# Side-chain changes at the interface of an antibody Fv with a transcriptional regulator

## The starting design

The target is a transcriptional regulator, or possibly one domain of it, and the binder is a 239-residue antibody Fv. All structures and outcomes described here are computed, and none comes from an experiment. Residues are numbered sequentially along each chain, not by an antibody scheme.

Target sequence: MIEKASDATARSRWAPAPDQLPGDLTELTGPTQGTVVLPLHLAWSGLRAFDLGDEKLLLGMYRIVLLNGRREDYTCYLDAAQLIAHWPILRKMLGRGVRTVWEDRFAQLQPAAAA

Starting design: VH: QVQLPESGPRLVKPSETLSLTCSVSGESVSNYQSIWTWIRQHPGKGLEWIGNINSRGRTIYSPSLKTRLTISIDTSKNQFYLRLNSATAADTAVYYCARYGSTIPDPVVSSDGMDVWGQGTTVTVSS VL: DIVMTQSPLSLPVTPGEPASISCRSSQSLQVAKGISLLDWYLQKPGQSPQLLIYLMSNRASGVPDRFSGSGSGTYFTLKISRVEAEDVGVYYCMQTIPGSFTFGQGTKVEIK

Computed backbone of the complex, before any changes:
Amino acid sequence: MIEKASDATARSRWAPAPDQLPGDLTELTGPTQGTVVLPLHLAWSGLRAFDLGDEKLLLGMYRIVLLNGRREDYTCYLDAAQLIAHWPILRKMLGRGVRTVWEDRFAQLQPAAAA
Amino acid sequence: QVQLPESGPRLVKPSETLSLTCSVSGESVSNYQSIWTWIRQHPGKGLEWIGNINSRGRTIYSPSLKTRLTISIDTSKNQFYLRLNSATAADTAVYYCARYGSTIPDPVVSSDGMDVWGQGTTVTVSS
Amino acid sequence: DIVMTQSPLSLPVTPGEPASISCRSSQSLQVAKGISLLDWYLQKPGQSPQLLIYLMSNRASGVPDRFSGSGSGTYFTLKISRVEAEDVGVYYCMQTIPGSFTFGQGTKVEIK
């Protein structure tokens, strides 16, 4: 379900609806190693398999899942610790709409608070 | 139970547009995990993939048919469609619709394939 | 386009005996160790096709364990450990590399 964007918000029509995000990042229990083959609905064209031991491939898979996926895909393919650790790079790859929906929901993805 | 009956005119004249409907029941065509597929089988021959459409309306077409082919989806009617322009006798075939499905029980290996098929409908292109 | 070539095209069988069908692709379908983008389908007489094997070696739901798939990047085998009468029909391999799918020509399995 695509949430209707408003002119006054940072969300865009590519961003997932807020109810598509997990309730808590601990629900993200995806693989952290080995090779993952994404289903066709996520990896519509191009590469379908991702060796998570290669950081560029891990980032590529995470980007695909975050851009094209929904709640079931996030919990199946993303790992909480990996997402948090790589978020500084991933956030630059996602565009503002997707980035802000995730950052607004989860404190673990926000920049460290200034003292 | 997901069912995918095909329907449309059984006789098409050469140069006209071959148009078929797949009516989906037991599942929404807007299910983002499902990919909707057309396949055909010429008389006495094997299977030929025609193209796919996903719930967002993105399509991938067989290169041999791409210039004449349109696949579309109507979520309000829970249907998806095949249009093949400029029909010739070579387009005579049994046409199937199918679901290319994924299942989500295994995070390392995902299910992958055309797991539900329609019954098929014969289309003859003839004067 | 990826060309899929099946052998044999006709396979007479006796119930209770094993059967084997091969499929060769014109380019590698391997995407990971032990994983290739290759399905097997069976079309029984008068019926629509049905999925047997996906991703080279995984049986679809409800498919008996007498069916097994294996292979390499370009060479694939479907085995039936003991053929039953209901296994007659035409078997197709299909490659699923994103962008274009291709079926093999089919292998007709029939009782001797």

The Fv sits over the target loop that runs from Pro39 to Arg48. Heavy Ile35, Asn54, Arg58 and Ile60 surround target Trp44, while heavy Ile35, heavy Tyr100 and light Pro98 cover target Leu40. Heavy Tyr32 and Gln33 lie against target His41, and Tyr32 also reaches target Arg70 and hydrogen-bonds to target Asp73. Heavy Asp112 forms a salt bridge with target Arg48, and light Val31 and Ala32 rest on the target's strands.

A script chooses the changes. Each step is made on, and compared with, the parent sequence, meaning the best design up to that point.

## The heavy chain at target Trp44 and Arg48

Step 1 evaluates heavy Q33L, I60H and D106S together, and this binder is predicted to bind more strongly than the starting design. In CDR-H2, Ile60 only rests against target Trp44, whereas His60 keeps that contact and hydrogen-bonds to both its side chain and its backbone. Leu33 meets target His41 as Gln33 does, and position 106 has no lasting contact before or after. The pose shifts, and heavy Ser102 gains a hydrogen bond to target His41. The new polar contacts are a plausible cause, but no single change can be credited. All three are carried forward.

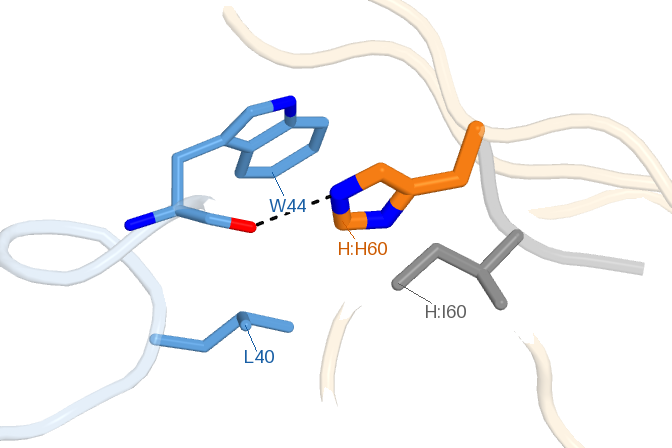
Heavy I60H beside target Leu40 and Trp44, with the old side chain in gray, the new one in orange and target residues in blue. These views use one predicted model apiece and draw its polar contacts as dashes; some don't hold up in repeat predictions, and the text doesn't count them.

In step 2, heavy D112E in CDR-H3 improves predicted affinity over the parent sequence. Both acids form the salt bridge with target Arg48, but glutamate is one methylene longer. The pose shifts again, with heavy Pro105 meeting target Glu72 and heavy Ile104 leaving target Cys76. The extra reach may let the charge pair hold while the loop settles more favorably. Glu112 joins the parent sequence.

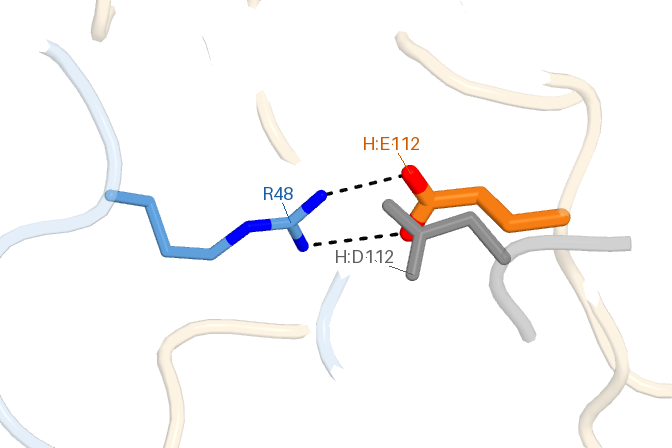
Heavy D112E beside target Arg48.

In step 3, the heavy H60E variant's computed affinity for the target decreases. Glu60 still lies against target Trp44 and makes one hydrogen bond to it, but the bond to its backbone is gone. A deprotonated glutamate cannot donate a hydrogen bond as histidine can, which may explain the loss. New contacts elsewhere, including heavy Asn52 against target Trp44, do not compensate, and His60 stays.

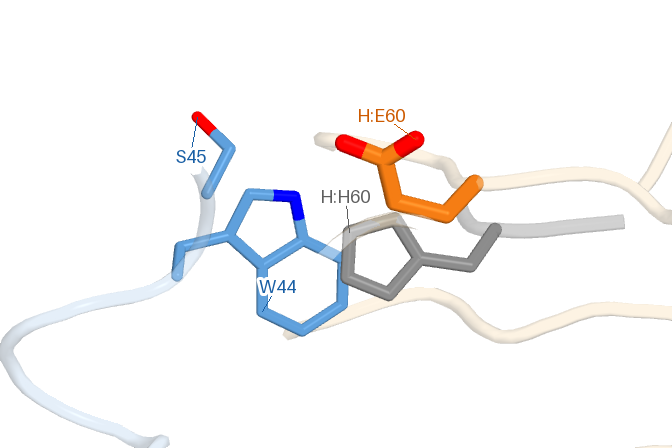
Heavy H60E beside target Trp44 and Ser45.

## The CDR-H3 tip and CDR-L1

What heavy S106Y produces in step 4 is essentially unaltered predicted binding. Ser106 only grazes target Cys76 and Tyr77, and the larger tyrosine finds no stable partner, while neighboring heavy Pro107 loses its contact with Cys76. This side chain appears to contribute little directly, and the parent sequence keeps serine.

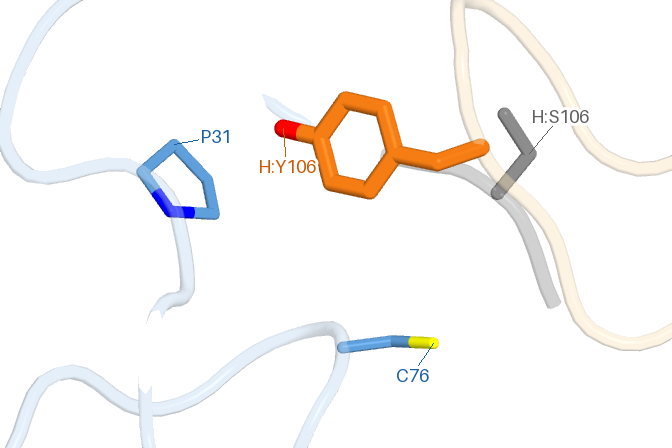
Heavy S106Y near target Pro31 and Cys76.

For the light L37P variant of step 5, modelled binding persists about unchanged. Leu37 in CDR-L1 lies along target Arg48, which the shorter proline hardly reaches. Heavy Glu112 gains contacts with target Pro39 and the Leu40 backbone, while heavy Pro105 and Pro107 each lose one with the target's helical face. Either the leucine contact is minor or these shifts offset its loss. The change is not kept.

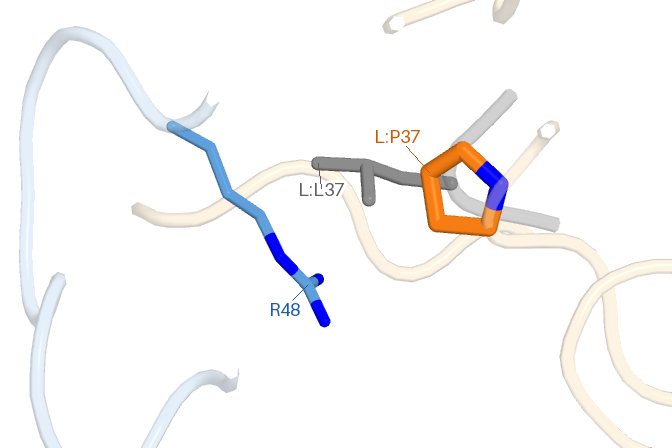
Light L37P beside target Arg48.

Step 6 evaluates light V31W, and this binder is predicted to bind more weakly than the parent sequence. Val31 makes a compact hydrophobic contact with target Val37. Tryptophan lies instead against target Leu47, Arg48 and Ala49, and light Leu37 loses its own contact with Arg48. The indole is probably too bulky for the valine's place and disturbs its neighbor, so touching more residues brings no benefit. Val31 stays.

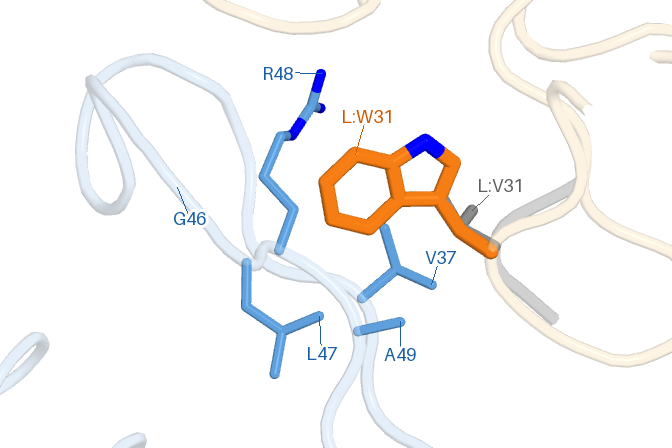
Light V31W beside target Val37 and the stretch from Gly46 to Ala49.

In step 7, heavy P105D roughly retains the predicted affinity of the parent sequence. Pro105, at the tip of CDR-H3, lies against target Glu72, Asp73, Cys76 and Tyr77. Aspartate makes no lasting contact with this partly acidic surface, but heavy Ile104 returns to Cys76 and heavy Arg56 hydrogen-bonds to the backbone of target Leu67. The proline's contacts thus appear replaceable. The parent sequence is unchanged.

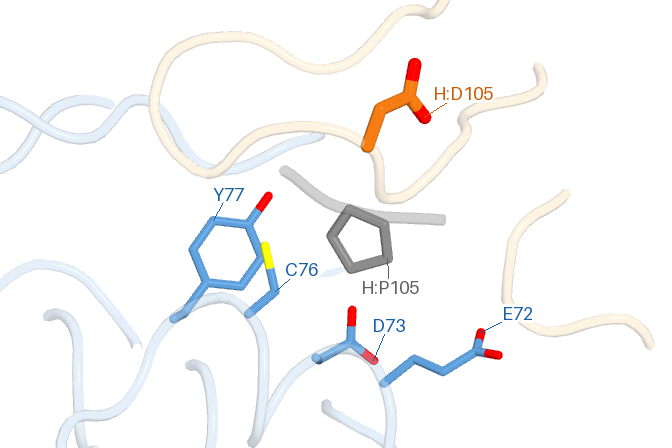
Heavy P105D beside target Glu72, Asp73, Cys76 and Tyr77.

## CDR-H2 and the surrounding loops

In step 8, the heavy I53V variant's computed affinity is about maintained. Isoleucine and valine both only brush target Trp44, so removing one methyl group changes little there. Heavy Pro105 loses its contact with target Glu72 at no evident cost. Ile53 is kept.

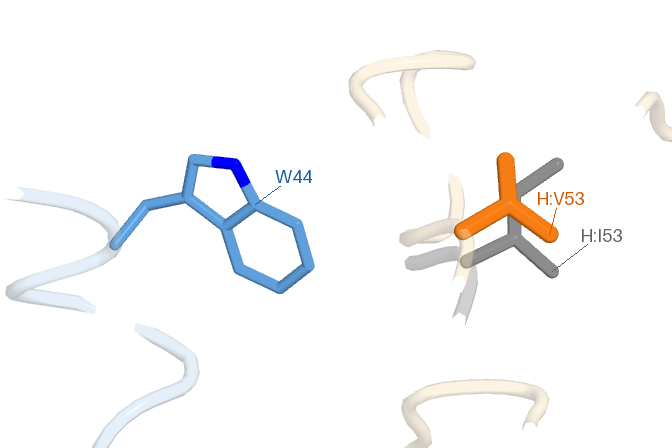
Heavy I53V near target Trp44.

What heavy R56P produces in step 9 is largely unaltered predicted binding. In this parent sequence Arg56 rests against target Trp14, and proline has no persistent partner. Losing both the charge and that contact with so little effect suggests that the position is peripheral. The change is not adopted.

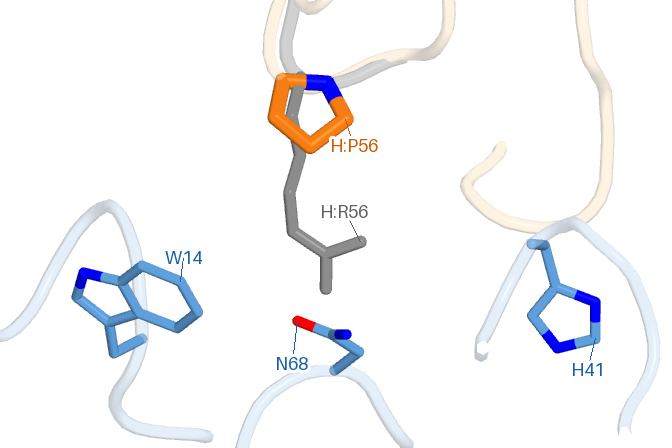
Heavy R56P near target Trp14, His41 and Asn68.

For the step 10 variant, which combines heavy T59L, heavy E112K and light I35K, modelled binding deteriorates. Thr59 scarcely meets target Trp44, whereas Leu59 hydrogen-bonds to it through its own backbone. Lys112 loses the salt bridge with target Arg48, and light Lys35 loses the isoleucine's hydrophobic contact with target Val37. Reversing the charge opposite an arginine is a likely cause, although the combined changes leave this unproven. None is carried forward.

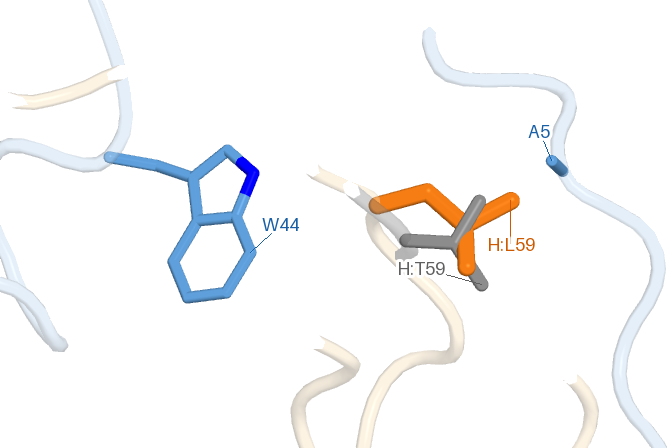
Heavy T59L near target Ala5 and Trp44.

Step 11 evaluates heavy T59S, and this binder is predicted to bind about as strongly as the parent sequence. Both small hydroxyl side chains make only marginal contact with target Trp44, so the threonine methyl seems unimportant. A new hydrogen bond from the heavy Ser106 backbone to target Tyr77 brings no clear advantage, and Thr59 remains.

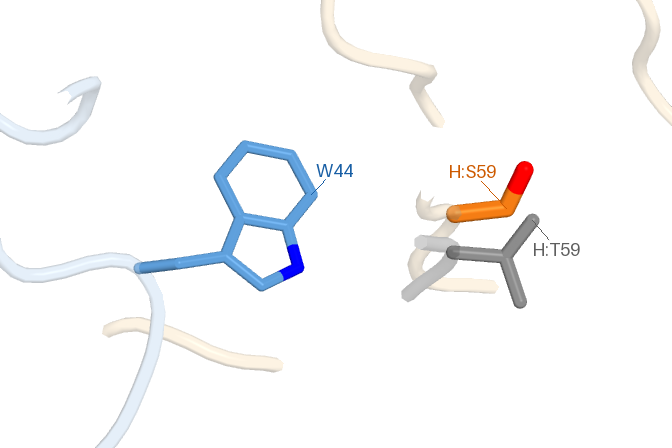
Heavy T59S near target Trp44.

In step 12, heavy I35V, heavy S110E and light L37F together diminish predicted affinity. Heavy Val35 still meets target Leu40 and Trp44, though with a smaller side chain. Ser110 grazes target Tyr77, while Glu110 has no stable contact. Light Phe37 keeps the leucine's contact with target Arg48 and extends to target Val37, which light Val31 no longer touches. Looser central packing, crowding in CDR-L1 or the unpaired charge could each be responsible. All three changes are dropped.

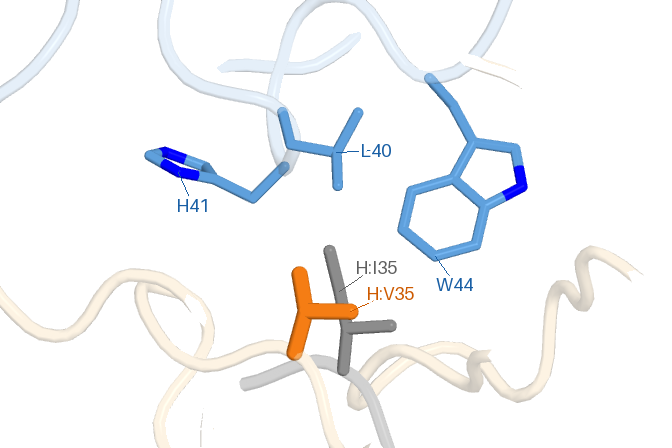
Heavy I35V beside target Leu40, His41 and Trp44.

## Across the three heavy-chain loops

In step 13, the heavy P105I variant's computed affinity increases. Isoleucine gives up the proline's contacts with target Glu72, Asp73, Cys76 and Tyr77 and makes no lasting ones of its own. The gains lie elsewhere: heavy Ser102 adds backbone-mediated hydrogen bonds with target His41, and heavy Arg56 bonds to the target Leu67 backbone, although light Ile35 leaves target Val37.

The effect is probably indirect, through the shape of CDR-H3. Removing proline is not sufficient, since aspartate here gives no predicted gain, and the contacts do not show why isoleucine differs. Ile105 enters the parent sequence.

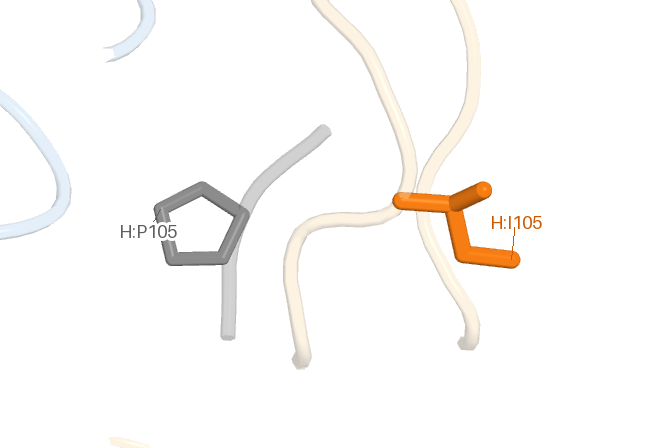
Heavy P105I, with the old binder laid onto the new pose and no target residue close enough to be drawn.

What heavy S102G produces in step 14 is weaker predicted binding. Ser102 sits against target His41 and hydrogen-bonds with it through both side chain and backbone, and glycine keeps none of this. Heavy Ile104 also leaves target Tyr77, and heavy Ser110 leaves target Pro39. Losing the hydroxyl and adding flexibility probably loosens a wider stretch of CDR-H3. Ser102 is retained.

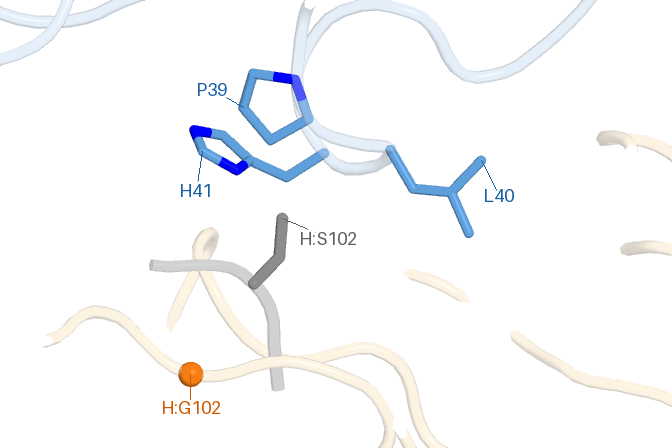
Heavy S102G beside target Pro39, Leu40 and His41.

For the heavy N52I variant of step 15, modelled binding is much the same. Asparagine and isoleucine are similar in size and both rest against target Trp44, suggesting that polarity matters little at this CDR-H2 position. Heavy Ile35 gains a contact with target His41 without evident benefit, and Asn52 stays.

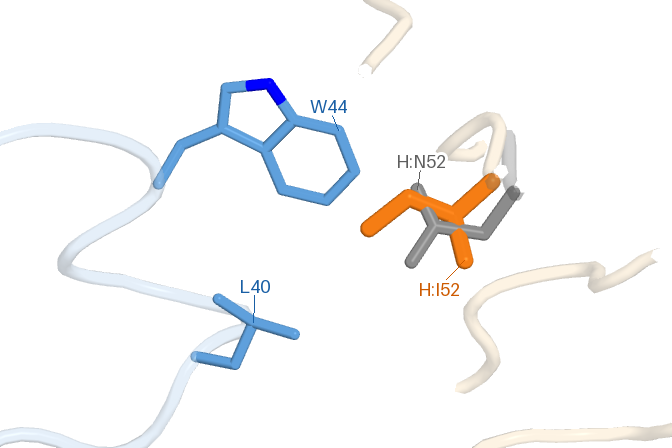
Heavy N52I beside target Leu40 and Trp44.

Step 16 evaluates heavy Y32M, and this binder is predicted to bind more weakly than the parent sequence. Tyr32 in CDR-H1 lays its ring against target His41, Arg70 and Asp73 and hydrogen-bonds to Asp73. Methionine has neither ring nor hydroxyl, and only skims target His41, Asn68 and Gly69. Heavy Ser102 also loses much of its hold on His41, so the tyrosine may support that arrangement as well. Tyr32 is kept.

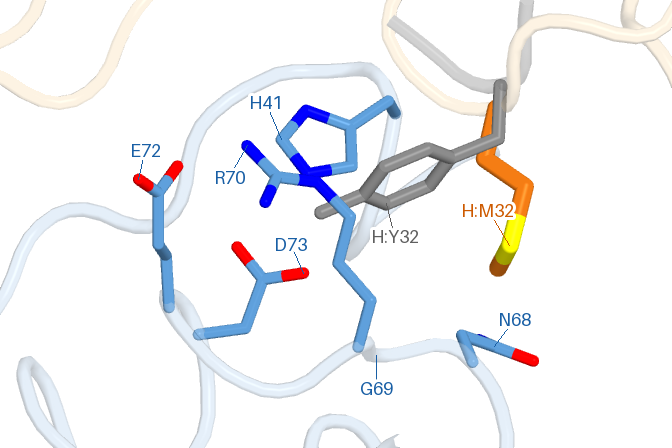
Heavy Y32M near target His41, Asn68, Gly69, Arg70, Glu72 and Asp73.

## The resulting interface

The best design is the one from step 13, carrying heavy Q33L, I60H, P105I, D106S and D112E with an unchanged light chain. It is predicted to bind far more strongly than the starting design, and its interface is modelled with confidence.

Final design: VH: QVQLPESGPRLVKPSETLSLTCSVSGESVSNYLSIWTWIRQHPGKGLEWIGNINSRGRTHYSPSLKTRLTISIDTSKNQFYLRLNSATAADTAVYYCARYGSTIISPVVSSEGMDVWGQGTTVTVSS VL: DIVMTQSPLSLPVTPGEPASISCRSSQSLQVAKGISLLDWYLQKPGQSPQLLIYLMSNRASGVPDRFSGSGSGTYFTLKISRVEAEDVGVYYCMQTIPGSFTFGQGTKVEIK

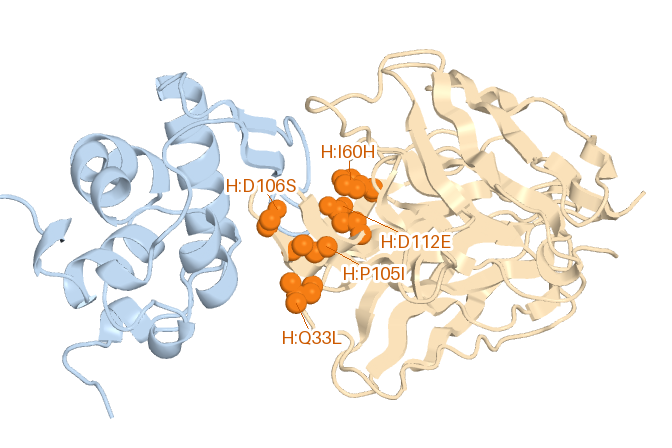
The whole final complex, with the target in pale blue, the binder in pale orange and the side chains that differ from the start as orange spheres.

The predictions favor a binder that holds the target's Pro39 to Arg48 loop at three points. Target His41 is best served by a tyrosine at heavy 32, which also bonds to target Asp73, and a small hydrogen-bonding serine at heavy 102. At target Trp44, histidine at heavy 60 supplies both ring packing and hydrogen bonds. Target Arg48 calls for an acid at heavy 112, with glutamate preferred to aspartate.

Around these points, the favored design has hydrophobic cover over target Leu40, a compact valine at light 31 against target Val37, and isoleucine at heavy 105, apparently for its effect on the loop. Heavy 52, 53, 56, 59 and 106 and light 37 tolerate the single changes tried, without predicted gain. The models disfavor methionine at heavy 32, glycine at heavy 102, glutamate at heavy 60 and a bulky ring at light 31. A positive charge opposite target Arg48 is probably also best avoided, though it appears only alongside other changes.